# An antibody Fv against cyanobacterial Cas2

The binder covers a strand of Cas2, the loops around it and the face of a neighbouring helix. This surface of the target, a CRISPR-associated endoribonuclease from Cyanophyceae, combines exposed backbone, hydrophobic side chains and basic residues.

Target sequence: MLLYVVAYDIPCNKRRKKVSDLLEGYGQRVQYSVFECQLTTDQYNELRKRLKKQVKLAEDLPTRWGN

Starting Fv: VH: QVQLPESGPRLVKPSETLSLTCSVSGESTSISDHPWTWIRQHPGKGLEWIGNIEDPEDTYYSPSLKTRLTISIDTSKNQFYLRLNSATAADTAVYYCARLHFIGGIIIAPDGVIDVWGQGTTVTVSS VL: DIVMTQSPLSLPVTPGEPASISCRSSQSVQGSNGVGFLDWYLQKPGQSPQLLIYLASRRASGVPDRFSGSGSGTYFTLKISRVEAEDVGVYYCMQSLQLPFTFGQGTKVEIK

A model of the two together, with the target as the first chain:
């Protein structure tokens, strides 16, 4: 088991809530948009894949023209 | 310990393709368990991000290199690759592959967003 | 692109003394929720970069507690409370808020 820090900046309210609700099942919120999760390798791989499904990189990252 | 040796030609002629391989090895590391990145360091300049690969179809490229750049992965060989077409002298740099903890705009890290770097390989683009 | 600017670019130090490096971004690298997406790397002579600090203030594993990071918004600081000879090299900040990831130009720390 390792301690993972999960940090995000997701502008979309709906998708941000889905990410935080999912993370509540794996660890503890330590800041607004930061969680600490104690994960096995299998849990890390599961969480990584589930988080990827919940986010769209193009929508959640600033464009070349700014945030 | 995770190790990330870079390999490929050290000398590339102008207009040719720069091709590098990063071989992922060590302590229980499957290439499919992490995203990966390429970063370069030009002589007399700082570090420049080149691109990321999360899986075969999820790649992200620096806008300045995007039209010439391909990053790919072969999970059966535990390797990922950098291909930069139409090389110029401006592409002369030390090239690093590295382990990434940035997935879809989310950091999921035991130890930061880029935690393990390869040793670097120098590529010179010259006649 | 977010431009990262470090100061100073060259920092001669005496062992045992403190050192401070600043990093300024052209736009905020602090997420809407107060998280600073700012990392610090050290590249020792002849070596690859190694992570020191991530998310503005969290020390990477194995990094001595004489290294500390702070800051928010567009201005971040790396401090070394007591410089040791092994701390020489080039320090880089990097923002991880958005792609492309961008680095500062580096601060060369050397023993004077």

Nothing here is measured: the complexes are computed models, and every binding outcome is a prediction drawn from them. Numbering runs sequentially along each chain rather than by an antibody scheme. Binder residues are labelled heavy or light, and unlabelled residues belong to the target. Each candidate is compared with the parent, the best design so far.

## Heavy CDR-H3 and CDR-H2

The first candidate is heavy I107T, in CDR-H3, where the isoleucine makes a backbone-to-backbone hydrogen bond with Ala7. Predicted binding is weaker. Threonine keeps that bond and heavy His101 gains one to Tyr44, but light Asn33 loses its bond to Ser33. A small polar side chain may be a poor match for this largely nonpolar strand.

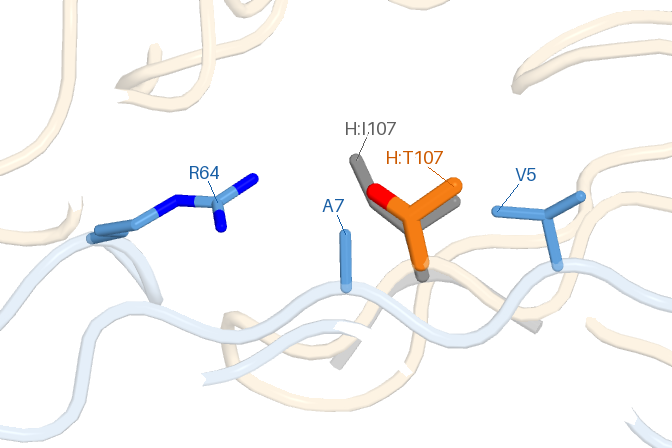
Heavy I107T near Val5, Ala7 and Arg64, with the old side chain in gray, the new one in orange and target residues in blue. These views use one predicted model apiece and draw its polar contacts as dashes; only those that persist from model to model count as bonds in the text.

Heavy D58Y replaces a CDR-H2 aspartate that forms a salt bridge with Lys52. Predicted affinity decreases. The tyrosine rests against Lys56, and light Phe37 loses contact with Ala7. Aromatic packing probably cannot repay the loss of a charge pair on this basic patch.

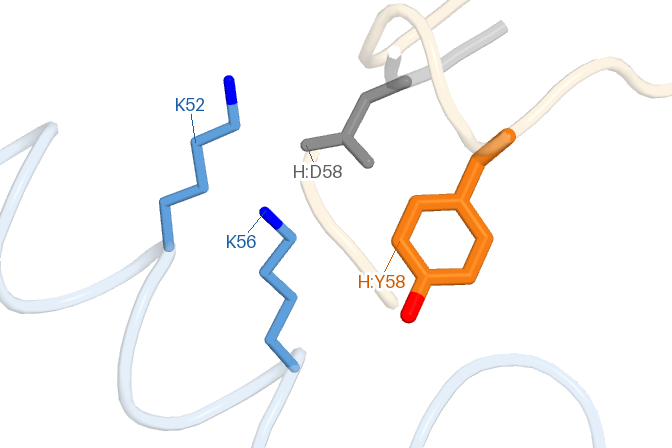
Heavy D58Y with Lys52 and Lys56.

Heavy Y60F removes the hydroxyl from a CDR-H2 tyrosine with no consistent target contact. Predicted binding is essentially unchanged, so the parent stays. The phenylalanine only grazes Trp65, and the hydroxyl seems to contribute little.

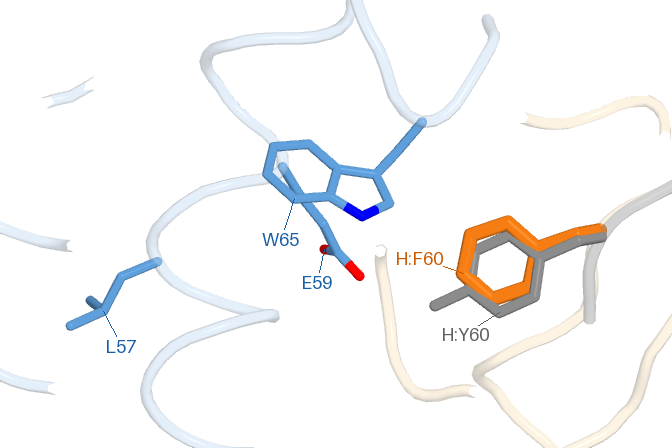
Heavy Y60F near Leu57, Glu59 and Trp65.

Heavy Y60D/I103V/I107F changes the same tyrosine, the CDR-H3 isoleucine lying against Arg48 and Lys52, and the one bonded to Ala7. This candidate is predicted to bind far worse. Heavy Asp60 hardly reaches Trp65, heavy Val103 adds Leu51 to its contacts, and heavy Phe107 keeps the backbone bond while packing on Ala7. Heavy Ile108, however, loses Arg48, and light Asn33 loses its bond to Ser33. The bulky ring might displace the loop, but no single mutation can be blamed.

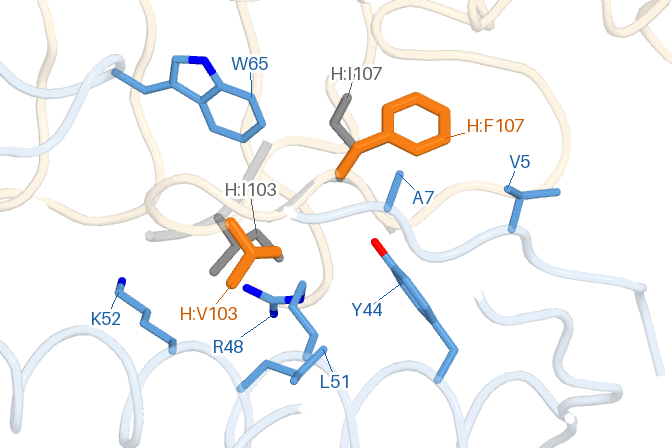
Heavy I103V and I107F among Ala7, Arg48, Leu51 and Lys52.

## The helix face and its hydrophobic patch

In CDR-H1, heavy P35S replaces a proline that makes no steady contact with the target. Predicted affinity increases, and this candidate becomes the parent. The serine hydrogen-bonds to Arg48, as does the backbone of heavy His34, while heavy Tyr60 settles against Trp65. Serine offers a hydroxyl and more backbone freedom than proline, which likely helps the loop gather around the arginine.

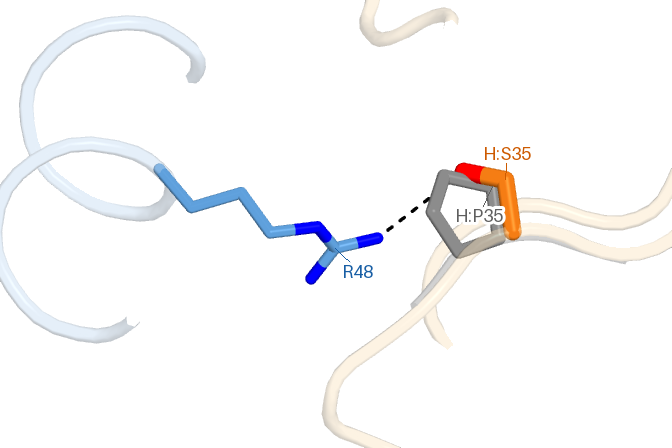
Heavy P35S beside Arg48.

The next candidate combines heavy S35Y/I106T with light R58Q. In the parent, heavy Ser35 bonds to Arg48, and heavy Ile106 sits among Tyr8, Val19, Leu51 and Val55. Light Arg58, in CDR-L2, touches Val5 and forms a salt bridge with Glu36. Predicted binding is much weaker. The model finds no reliable placement for the Fv, so new contacts cannot be read. Crowding at Arg48, a polar group in a hydrophobic patch and a lost charge pair could each contribute.

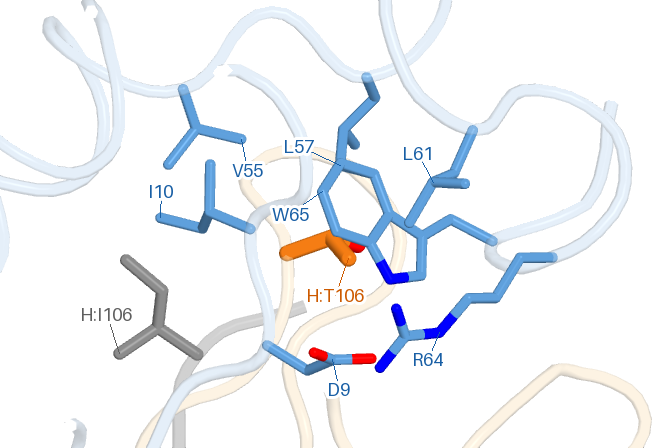
Heavy I106T, laid onto the earlier design's pose, near Ile10, Val55, Leu57 and Leu61.

Heavy Y60S/I106V is paired with light L99Y. Heavy Tyr60 now contacts Trp65 and Asn67, and heavy Ile106 occupies its hydrophobic patch. Light Leu99, in CDR-L3, touches Trp65 and shares a backbone bond with Arg64. Predicted affinity decreases sharply. Heavy Ser60 has no lasting contact, heavy Val106 reaches only Tyr8, and light Tyr99 keeps Trp65 without the backbone bond. Underfilling the patch is a plausible cause, though it is not tested alone.

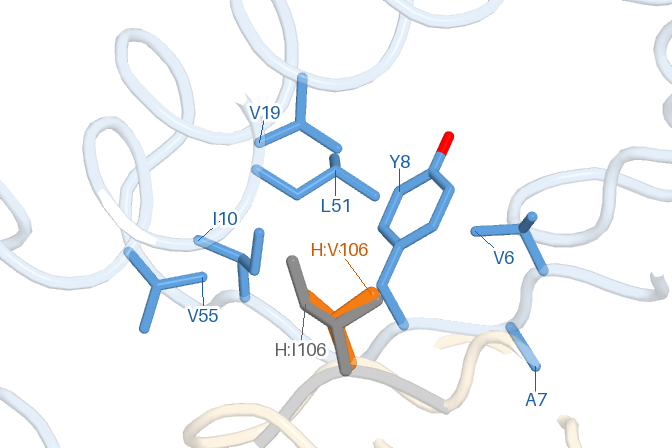
Heavy I106V with Tyr8, Val19, Leu51 and Val55.

## Light CDR-L1 and the target loops

Light N33D puts a negative charge where an asparagine packs against Tyr32 and Ser33 and hydrogen-bonds to the latter. The candidate is predicted to bind better and takes over as parent. The aspartate keeps the same contacts, and light Leu99 loses its backbone bond with Arg64, so contacts do not explain the gain. Attraction to nearby Arg16 is one possibility, although no salt bridge appears.

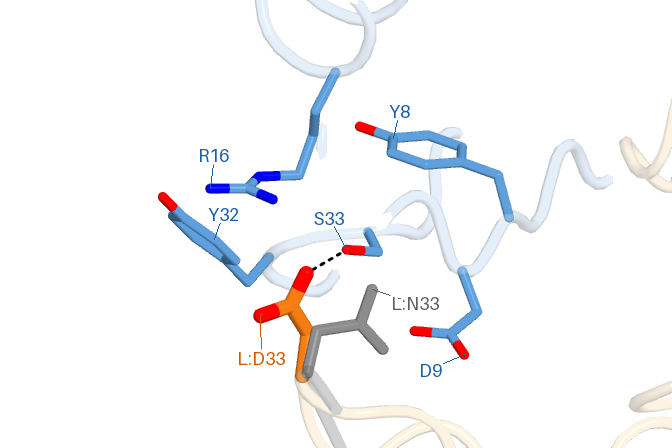
Light N33D near Arg16, Tyr32 and Ser33.

Next door, light S32Q lengthens a serine that bonds to Asp9 through both backbone and side chain. Predicted affinity holds level, and the serine stays. Glutamine retains the backbone bond but sends its side chain to the backbone of Ile10, apparently an even exchange.

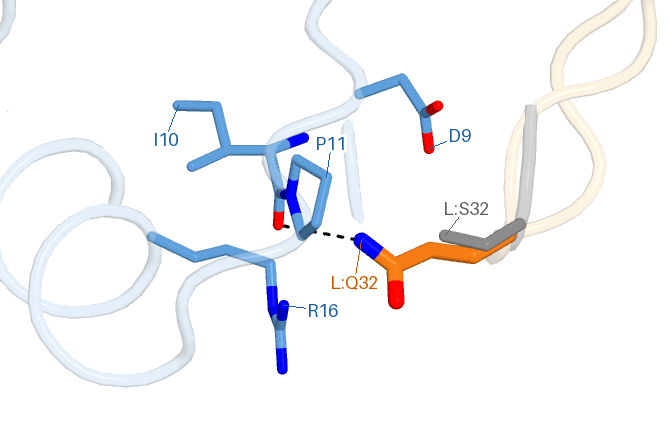
Light S32Q with Asp9 and Ile10.

## The strand pairing and its surroundings

Heavy A109V enlarges a CDR-H3 alanine whose backbone pairs with that of Val5. Predicted binding is far weaker. The pairing survives, the valine packs on Val5 and heavy Ile106 gains Ile10, but heavy Ile108 loses Leu47. A branched side chain probably fits too tightly here and shifts the loop, despite the added contacts.

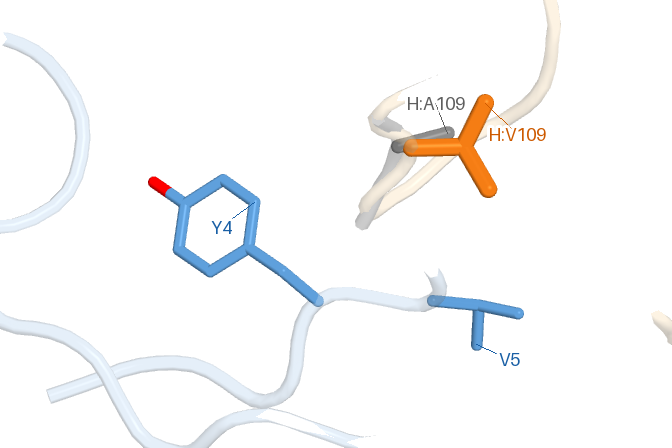
Heavy A109V against Tyr4 and Val5.

Heavy D33S/I107L comes together with light L97S. Heavy Asp33 touches Asn45 and bonds to Arg48 through its backbone, while heavy Ile107 bonds to and packs on Ala7. Light Leu97 touches Asp9 and makes a backbone bond to Arg64. Predicted binding is stronger, and all three mutations enter the parent.

Heavy Ser33 now makes backbone bonds to both Tyr44 and Arg48, although heavy His34 stops packing on Tyr44. Heavy Leu107 preserves both interactions with Ala7, and light Ser97 keeps Arg64 while releasing Asp9. The smaller heavy Ser33 may let CDR-H1 approach the helix more closely, but the credit belongs to the set.

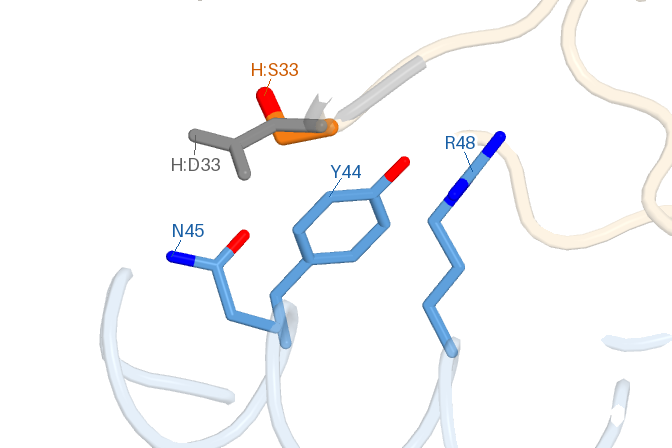
Heavy D33S beside Tyr44, Asn45 and Arg48.

## The rim of the interface

Heavy V113L alters a CDR-H3 valine with no persistent target contact. The candidate is predicted to bind about as well as the parent and is set aside. Leucine also stays clear of the target, which likely explains the tolerance. Light Leu99 regains its bond with Arg64 without evident benefit.

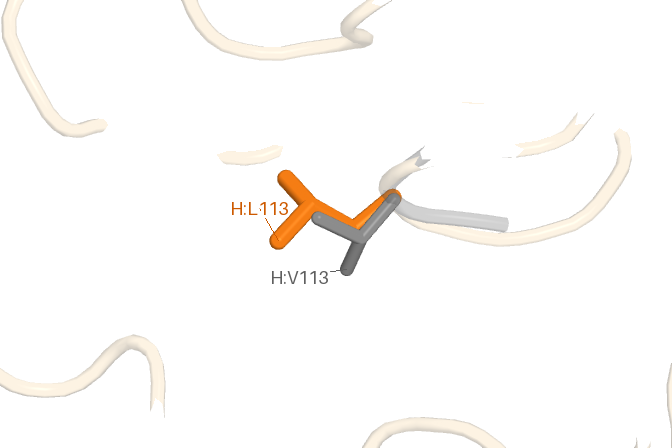
Heavy V113L, with no target residue close enough to be drawn.

Light F101L replaces a CDR-L3 ring that rests on Trp65. Predicted affinity barely moves, and the parent is kept. Leucine makes the same contact, suggesting that nonpolar bulk serves as well as an aromatic ring.

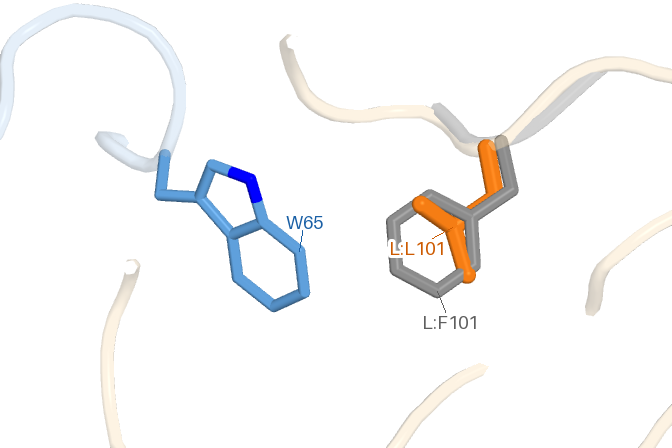
Light F101L against Trp65.

Light V35I adds a carbon to a CDR-L1 valine that contacts Val34. Predicted binding is again similar, and the mutation is not adopted. Isoleucine still touches only Val34, so the extra carbon seems to find nothing to fill.

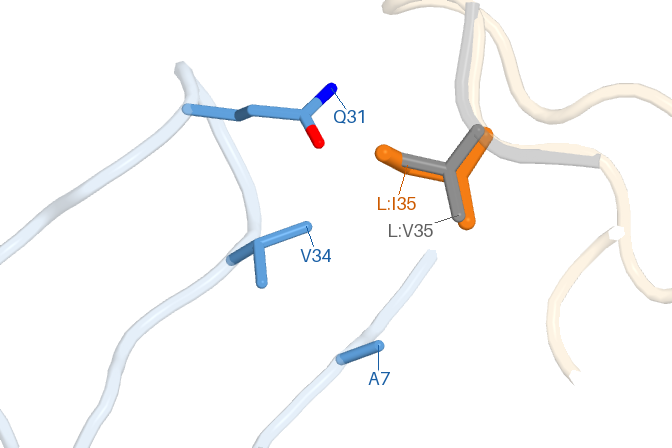
Light V35I near Ala7, Gln31 and Val34.

Heavy E54D/I103V is combined with light S97I. Heavy Glu54, in CDR-H2, makes a backbone bond to Lys52, heavy Ile103 lies against Arg48 and Lys52, and light Ser97 bonds to Arg64. Predicted affinity stays about the same, leaving the parent in place.

Heavy Asp54 only brushes Arg48 and Lys52, heavy Val103 keeps both contacts, and light Ile97 trades its bond for packing on Asp9 and Arg64. Heavy Ser32 loses its bond to Arg48 while light Leu99 gains one with Arg64, so losses and gains may cancel. The tolerance of heavy I103V here hints that it is not the main problem in heavy Y60D/I103V/I107F.

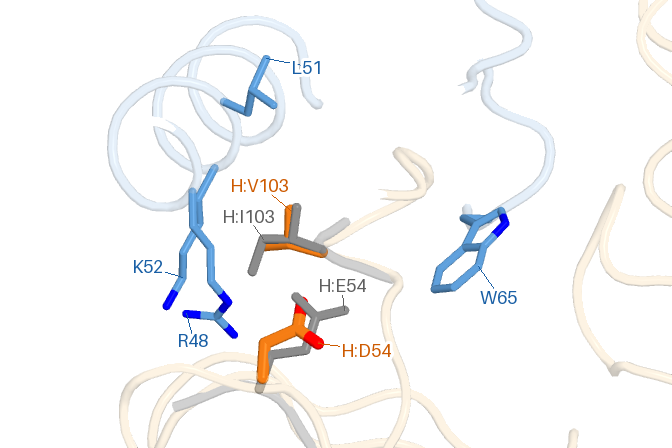
Heavy I103V and E54D around Arg48, Leu51 and Lys52.

## What the Cas2 surface favors

The best design carries heavy D33S/P35S/I107L and light N33D/L97S. It is predicted to bind far better than the starting Fv, with a confidently modelled interface.

Final Fv: VH: QVQLPESGPRLVKPSETLSLTCSVSGESTSISSHSWTWIRQHPGKGLEWIGNIEDPEDTYYSPSLKTRLTISIDTSKNQFYLRLNSATAADTAVYYCARLHFIGGILIAPDGVIDVWGQGTTVTVSS VL: DIVMTQSPLSLPVTPGEPASISCRSSQSVQGSDGVGFLDWYLQKPGQSPQLLIYLASRRASGVPDRFSGSGSGTYFTLKISRVEAEDVGVYYCMQSSQLPFTFGQGTKVEIK

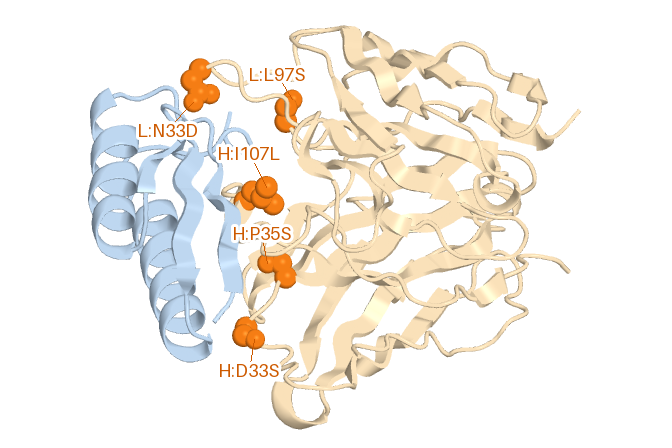
The final complex, with the target in pale blue, the binder in pale orange and side chains that differ from the start as orange spheres.

The predictions favor a CDR-H3 that pairs its backbone with Val5 and Ala7, using a small alanine at heavy 109 and leucine or isoleucine at heavy 107. Heavy Ile106 and Ile108 supply the hydrophobic packing, toward Tyr8, Val19, Leu51 and Val55 and toward Tyr4, Val6, Tyr44 and Leu51, respectively.

Around this core, the models favor serine at heavy 35, with CDR-H1 backbone bonds to Arg48, and aspartate at heavy 58 facing Lys52 and Lys56. Aspartate is also preferred at light 33. Heavy Asp55 and light Arg58 form salt bridges with Lys52 and Glu36, though neither is tested alone. Light 32, 35 and 101 and heavy 113 tolerate modest substitutions.

The predictions argue against valine at heavy 109, threonine at heavy 107 and trading the charge at heavy 58 for a ring. On evidence from combined mutations only, they also discourage shrinking heavy Ile106 and placing aromatics at heavy 35 or 107.